# Mutating a nanobody against an FeS cluster biogenesis protein

The target is an FeS cluster biogenesis domain-containing protein from Bacillota.

Target sequence: MKITVTDDAAKKLQRYTDDSNAVLLLDFDDGVGALSKVGVCSLNSDFRILVVSKDMDYKKDYNEVIDSNIGKFYYKGYSKMYMDDNMKISLNTNNSLLRLTGDNSGELMPALSIQDFR

Starting nanobody, numbered sequentially along the chain: AVQLQASGGGFVQPGGSLRLSCAASGFTFGIDIMGWFRQAPGKEREFVSAIKLKSGTTYYADSVKGRFTISRDNSKNTVYLQMNSLRAEDTATYYCAAFLRRGTSGGGYRSYWGQGTQVTVSS

Predicted complex (target, then binder):
């Protein structure tokens, strides 16, 4: 699996990739895990970028890694079933929101939020 | 009204087998993924297995690989979880879930959860 981050999107993520203690997670929020916002009764399971510290116990749930041109994204390994082998993070310049797309699925998330837990 | 009805839970000795069923009703032809999650008392819900309904591609948690098998019967709008070589740590409420890709304006998945079925592996 691979993520390509466009230059515009990478700029928006730069403050996290510049922090040597920051870890990026690609999260599918299906209600599973301590970092879930929605719980198990939610009608929507959204993709998110999570930012955590290296000292946080994120590897319990986010046990696999995707390489990208800006570094690693850890993810819940089973959540690959919602993803494509090749994905892209880009910037919607109209609203300055990040966007997640896949080669086979098309638009996975039109508004890919960032949540910082550091 | 959308409904996921899970069944097939019960009491079994270690090493035994159970087959769970999850029947979907009220859905259009939009279900992309169905799967099973489980939750033991005092623990967080965890992934067990899932299947992509169109391709038949299957996914398993490491803890159940080689012991559990997920399958589908699209003519009955039903998925099954065959659980073999059951262990005490498999004791949990098993929840069926369905995930529908949200269309061009939404992204992510719309998710639906069943009531759950109890599996108890006797001590």
């Amino acid at each position: 699996m691979k993520i390509t981050v466009t230059d515009d999107a990478a700029k928006k993520l730069q403050r996290y990739t510049d922090d040597s203690n920051a870890v990026l997670l690609l999260d599918f929020d299906d209600g599973v895990g301590a970092l879930s916002k929605v719980g198990v009764c939610s009608l929507n399971s959204d993709f998110r970028i999570l930012v955590v510290s290296k000292d946080m116990d994120y590897k319990k749930d986010y046990n696999e890694v995707i390489d990208s041109n800006i570094g690693k994204f850890y993810y819940k390994g089973y959540s690959k079933m919602y993803m494509d082998d090749n994905m892209k993070i880009s910037l919607n310049t109209n609203n300055s929101l990040l966007r997640l797309t896949g080669d086979n699925s098309g638009e996975l998330m039109p508004a890919l939020s960032i949540q910082d837990f550091r | 009204a959308v409904q996921l009805q899970a069944s097939g839970g019960g009491f079994v000795q270690p090493g035994g087998s159970l087959r769970l069923s999850c029947a979907a009703s009220g859905f259009t032809f939009g279900i992309d993924i169905m799967g099973w999650f489980r939750q033991a008392p005092g623990k967080e819900r965890e992934f067990v297995s899932a299947i992509k309904l169109k391709s038949g591609t299957t996914y398993y948690a490491d803890s159940v690989k080689g012991r559990f098998t997920i399958s589908r019967d699209n003519s009955k709008n039903t998925v099954y979880l065959q659980m073999n070589s059951l262990r005490a740590e498999d004791t949990a409420t098993y929840y069926c879930a369905a995930f529908l890709r949200r269309g061009t304006s939404g992204g992510g998945y719309r998710s639906y959860w069943g009531q759950g079925t109890q599996v108890t592996v006797s001590s």

Nothing here comes from measurement: every structure and every effect on binding is predicted.

## I33F

Q: Is the I33F mutant a weaker or stronger partner for the target?

A: Much weaker, by prediction. In the binder's CDR1, I33 rests against the target's helical residues M81 and Y82. With phenylalanine there, the nanobody cannot be placed reliably on the target. Both side chains are hydrophobic, so the ring may simply be too bulky. The starting design remains the incumbent, the best so far.

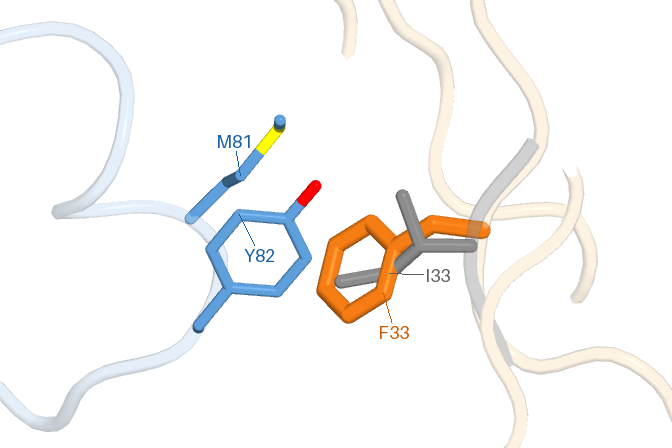
Binder mutation I33F, with the old side chain gray, the new one orange, and target M81 and Y82 blue. These views use one predicted model apiece and draw its polar contacts as dashes; some don't hold up in repeat predictions, and the text doesn't count them.

## T104A/G106E

Q: Would T104A/G106E disrupt binding to the target?

A: No, this CDR3 pair is predicted to enhance it. Binder T104 only grazes target E107, whereas the smaller A104 settles against it, and binder R101 gains packing with target S105. Binder position 106 just brushes target M109 and P110 before and after. The loop may sit more snugly, but neither mutation can be credited alone. Both enter the incumbent.

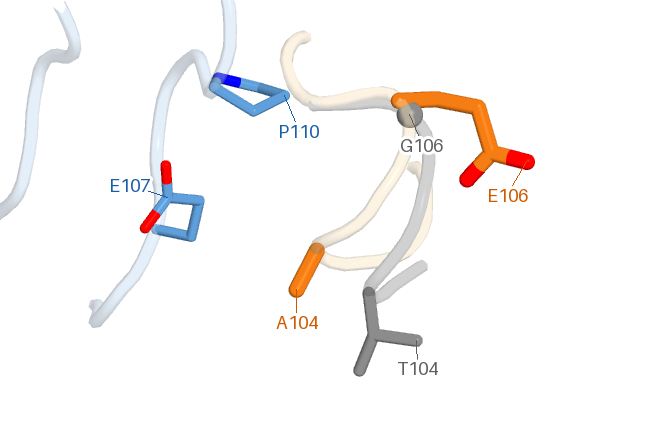
Binder mutations T104A/G106E with target E107 and P110.

## R102H

Q: How does R102H change binding?

A: It sharply erodes predicted binding. In CDR3, binder R102 lies against target N44, hydrogen-bonds to it and forms a salt bridge with target D46. Histidine keeps only the hydrogen bond, probably because it is shorter and mostly uncharged. Binder R101 and A104 also lose packing, though binder R45 gains a hydrogen bond to the target's D30 backbone. The incumbent stays.

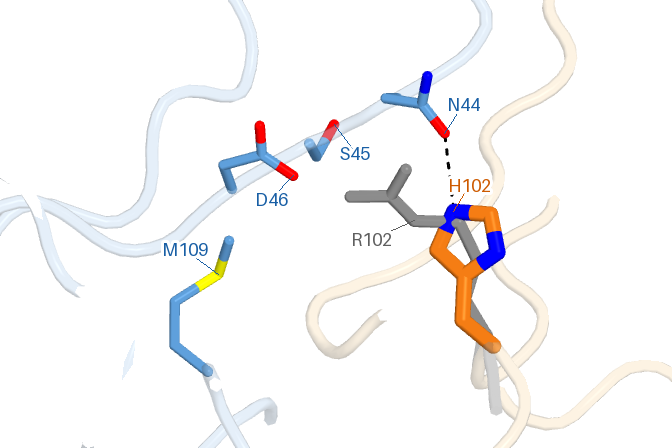
Binder mutation R102H with target N44, S45, D46 and M109.

## G108I

Q: Does G108I make a weaker or stronger partner?

A: A far weaker one, as modelled. Binder G108, in CDR3, shares a backbone hydrogen bond with target L108. Isoleucine trades this for contact with target N44, M109 and P110, while binder R102 loses its salt bridge. A branched side chain seems to crowd a spot where glycine lets the chains approach closely. G108 is kept.

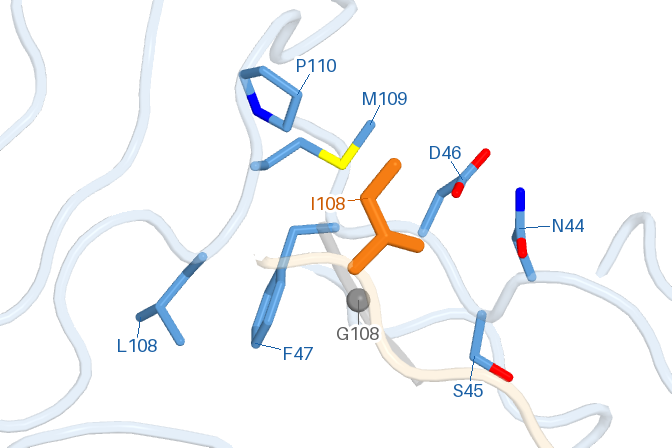
Binder mutation G108I among target residues including N44, D46, L108, M109 and P110.

## S111Y

Q: Would S111Y disrupt binding?

A: Yes, the predicted disruption is severe. Binder S111, in CDR3, pairs its backbone with target L43 and hydrogen-bonds to target S45 and the S42 backbone. No dependable bound arrangement emerges with tyrosine, whose ring probably cannot fit where serine nestles into this target loop. The incumbent is unchanged.

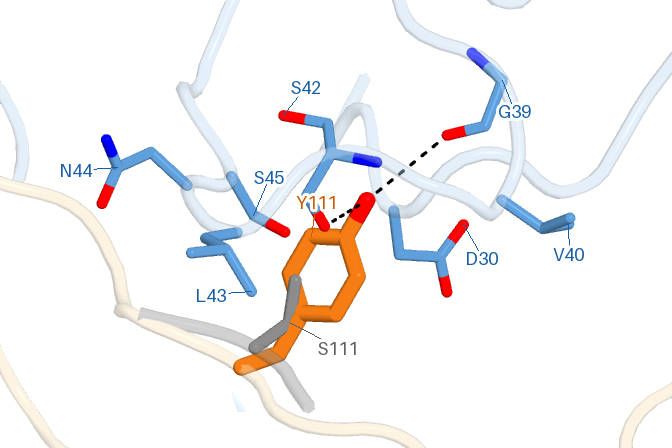
Binder mutation S111Y with target residues including S42, L43 and S45.

## R110T

Q: Briefly, what does R110T do to binding?

A: It lowers computed affinity. In CDR3, binder R110 leans on target L43 and hydrogen-bonds to target N44. Threonine preserves the L43 contact but loses the bond, presumably for lack of reach. Arginine stays.

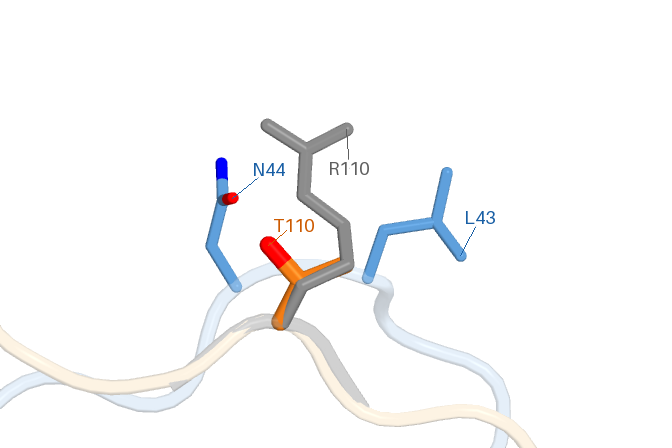
Binder mutation R110T with target L43 and N44.

## Y109R

Q: Is the Y109R mutant a weaker or stronger partner?

A: Weaker, the prediction suggests. At this CDR3 position, arginine retains tyrosine's contacts with target F28 and Y82 and its backbone bond to target S45. However, binder R101 loses its hydrogen bonds to the target backbone at S105 and E107. A flexible, charged side chain may suit these aromatic neighbours poorly and unsettle the loop. The incumbent keeps Y109.

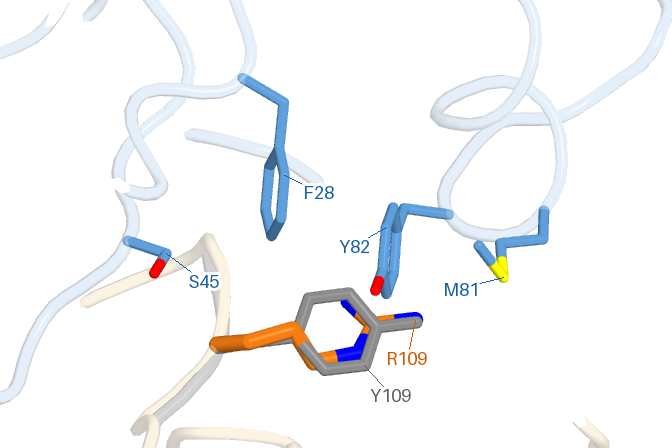
Binder mutation Y109R with target F28, S45, M81 and Y82.

## F99T

Q: Would F99T disrupt binding to the target?

A: No, modelled binding improves. Binder F99, in CDR3, sits against target Y82, and threonine keeps that contact while adding a hydrogen bond. The nanobody shifts: its Y109 gains contact with target F47 and a bond to the Y82 backbone, and its R110 meets target S42, although its A104 loses packing with target E107. The smaller side chain may let CDR3 seat better. F99T joins the incumbent.

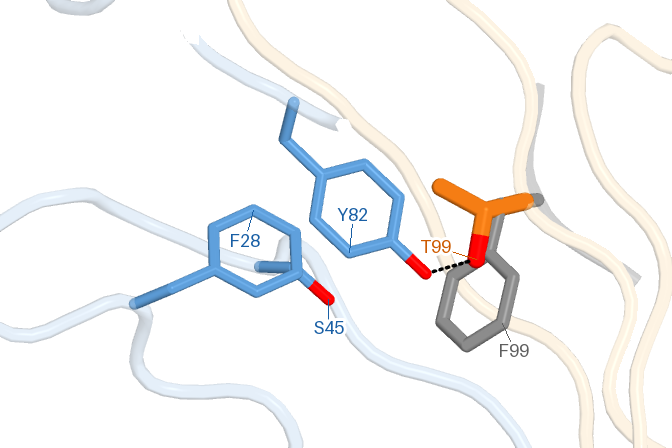
Binder mutation F99T with target F28, S45 and Y82.

## L53P

Q: How, in short, does L53P change binding?

A: It leaves predicted binding about as it is. Neither leucine nor proline at this CDR2 position makes lasting contact with the target, which may be why the swap matters so little. It is not carried forward.

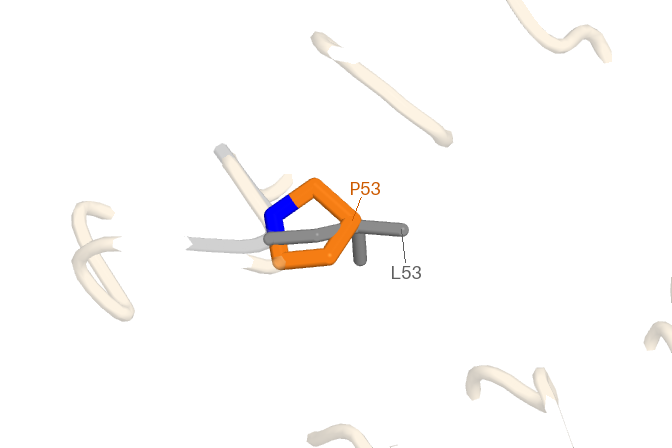
Binder mutation L53P, with no target residue near enough to draw.

## Y109R/S111N

Q: Is the Y109R/S111N mutant a weaker or stronger partner?

A: Far weaker, by computation. In CDR3, binder R109 still touches target F28 and Y82 but lacks tyrosine's contact with target F47 and its bond to the Y82 backbone. Binder N111 preserves serine's bonds to target L43 and S45. Elsewhere, binder R101 loses its bonds to the target backbone, and binder R110 its bond to target S42. The R101 loss echoes Y109R alone, but the incumbent has since changed, so the blame cannot be divided. Both mutations are dropped.

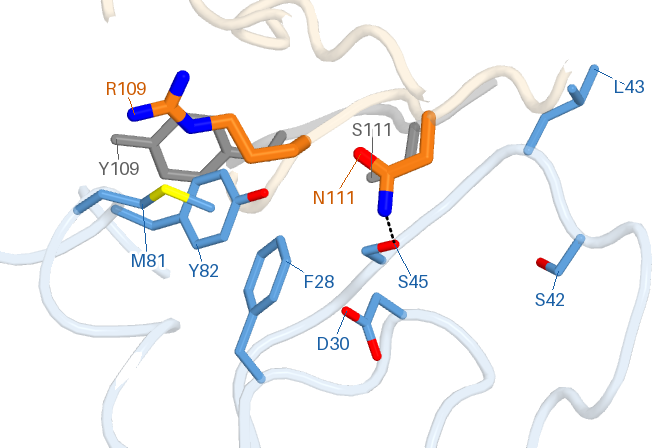
Binder mutations Y109R/S111N with target residues including F28, L43, S45 and Y82.

## R102H with T99 in place

Q: Would R102H disrupt binding now that the incumbent carries T99?

A: Yes, binding is expected to suffer. In this incumbent, binder R102 rests against target N44 without the D46 salt bridge, and histidine holds no stable contact at all. Arginine's length therefore seems useful in addition to its charge. R102 stays.

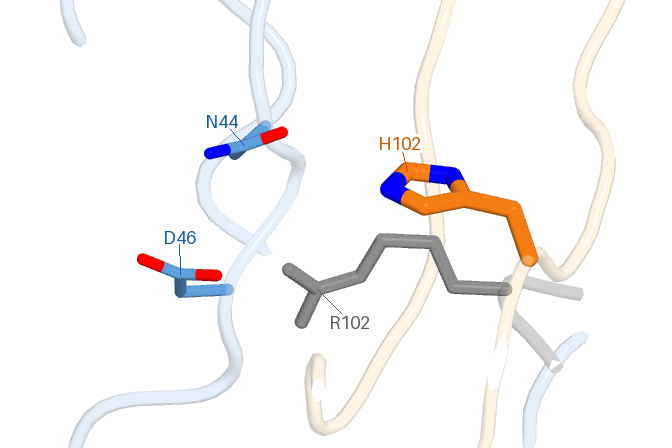
Binder mutation R102H with target N44 and D46.

## S111H

Q: How does S111H affect binding?

A: It erodes modelled binding. Binder H111 keeps the backbone pairing with target L43 but loses the bond to target S45. Binder R110 and Y112 let go of target S42, and new contacts with target V40 and L43 apparently fail to compensate. As with tyrosine, the ring is probably too large here. The incumbent keeps serine.

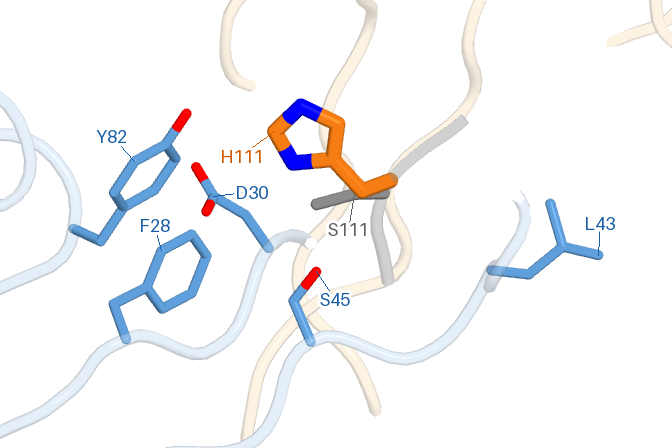
Binder mutation S111H with target F28, D30, L43, S45 and Y82.

## R101H

Q: Does R101H give a weaker or stronger partner?

A: Weaker, according to the prediction. Binder R101 reaches from CDR3 to hydrogen-bond with the target backbone at S105 and E107, a task suited to a long hydrogen-bond donor. Histidine merely skims E107, likely being too short, and binder Y109 also loses its bond to the target's Y82 backbone. The incumbent stands.

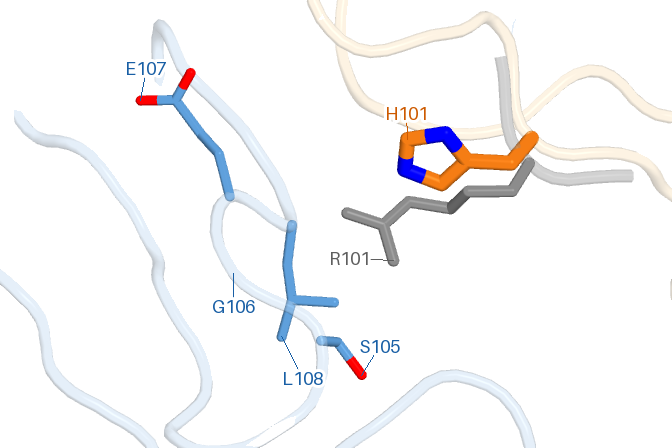
Binder mutation R101H with target S105, G106, E107 and L108.

## R102S/E106I

Q: Would R102S/E106I disrupt binding?

A: Yes, predicted binding falls steeply. Binder R102 lies against target N44 and binder E106 faintly touches target P110, but neither replacement stays in contact. The binder's framework residue W113 also loses its bond to the target's D30 backbone. Shortening R102 plausibly contributes, given R102H, though the two CDR3 mutations are not separated here. Neither is kept.

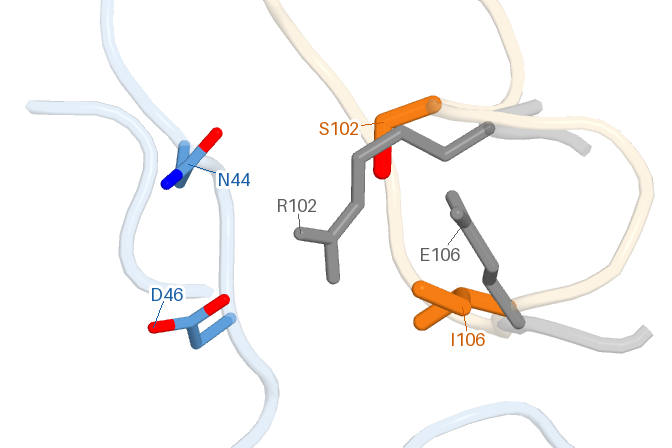
Binder mutations R102S/E106I with target N44 and D46.

## A50W/Y112S

Q: Briefly, how does A50W/Y112S change binding?

A: It greatly reduces computed affinity. In CDR2, binder W50 contacts target M81 as alanine does. In CDR3, binder Y112 rests on target S42, whereas serine only grazes target C41 and S42. Binder E44 and Y59 gain contacts, but binder R110 loses packing with S42 and binder W113 its bond to target D30. Added bulk at one site, lost bulk at the other, or both could be responsible. The incumbent remains.

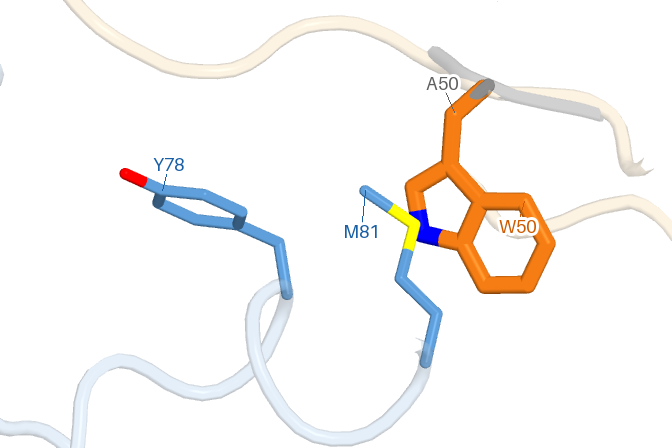
Binder mutation A50W with target Y78 and M81.

## G103P

Q: Is the G103P mutant a weaker or stronger partner?

A: Stronger, by prediction. Neither residue at this CDR3 position touches the target steadily, so direct contact does not explain the gain. Binder A104 regains packing with target E107 and binder R110 settles against target N44, while binder T99 loses its bond to target Y82. Proline restricts the backbone and may hold the loop in a favorable shape. G103P joins the incumbent.

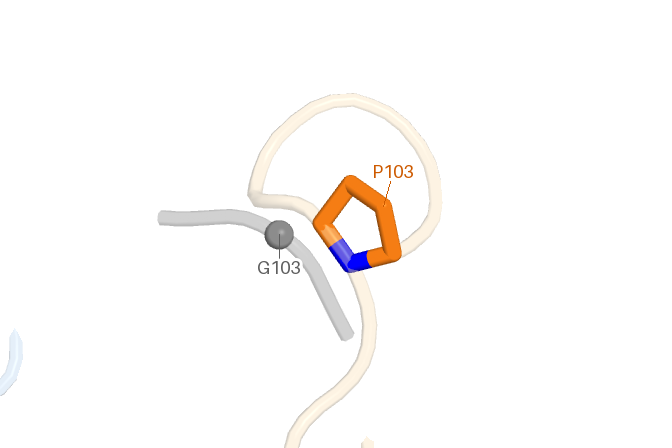
Binder mutation G103P, with no target residue close enough to show.

## F99T/G103P/T104A/G106E together

The overall best design carries these four mutations. It is predicted to bind far better than the starting nanobody, and its interface is modelled with confidence.

Final sequence: AVQLQASGGGFVQPGGSLRLSCAASGFTFGIDIMGWFRQAPGKEREFVSAIKLKSGTTYYADSVKGRFTISRDNSKNTVYLQMNSLRAEDTATYYCAATLRRPASEGGYRSYWGQGTQVTVSS

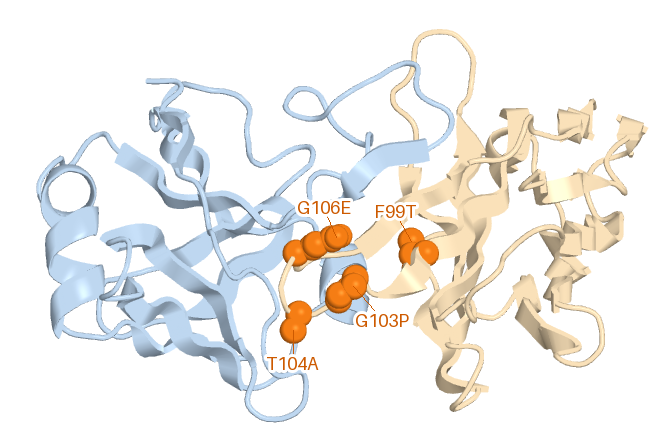
The whole final complex, with the target pale blue, the binder pale orange, and side chains that differ from the start as orange spheres.

## What this target wants from a binder

The predictions favor a CDR3 that lies backbone to backbone with the target's loops: binder G108 with target L108, binder Y109 with target S45, and binder S111 with target L43. Framework W113 extends this pairing to target C41. Among the residues tried, the binder does best with glycine at 108, a small serine at 111, and an aromatic tyrosine at 109 facing target F28, F47 and Y82.

They also favor long arginines on the binder: R101 for the target backbone at S105 and E107, R102 for target N44 and D46, and R110 for target S42 through N44. Against the target helix bearing Y78, M81 and Y82, the best model places the binder's hydrophobic I33, F37, F47, A50 and Y59, along with a compact threonine at 99. Proline at binder position 103 helps, as does A104 together with E106.

The predictions argue against bulky replacements at binder positions 33, 108 and 111, shorter side chains in place of those arginines, arginine at 109, and the A50W/Y112S pair.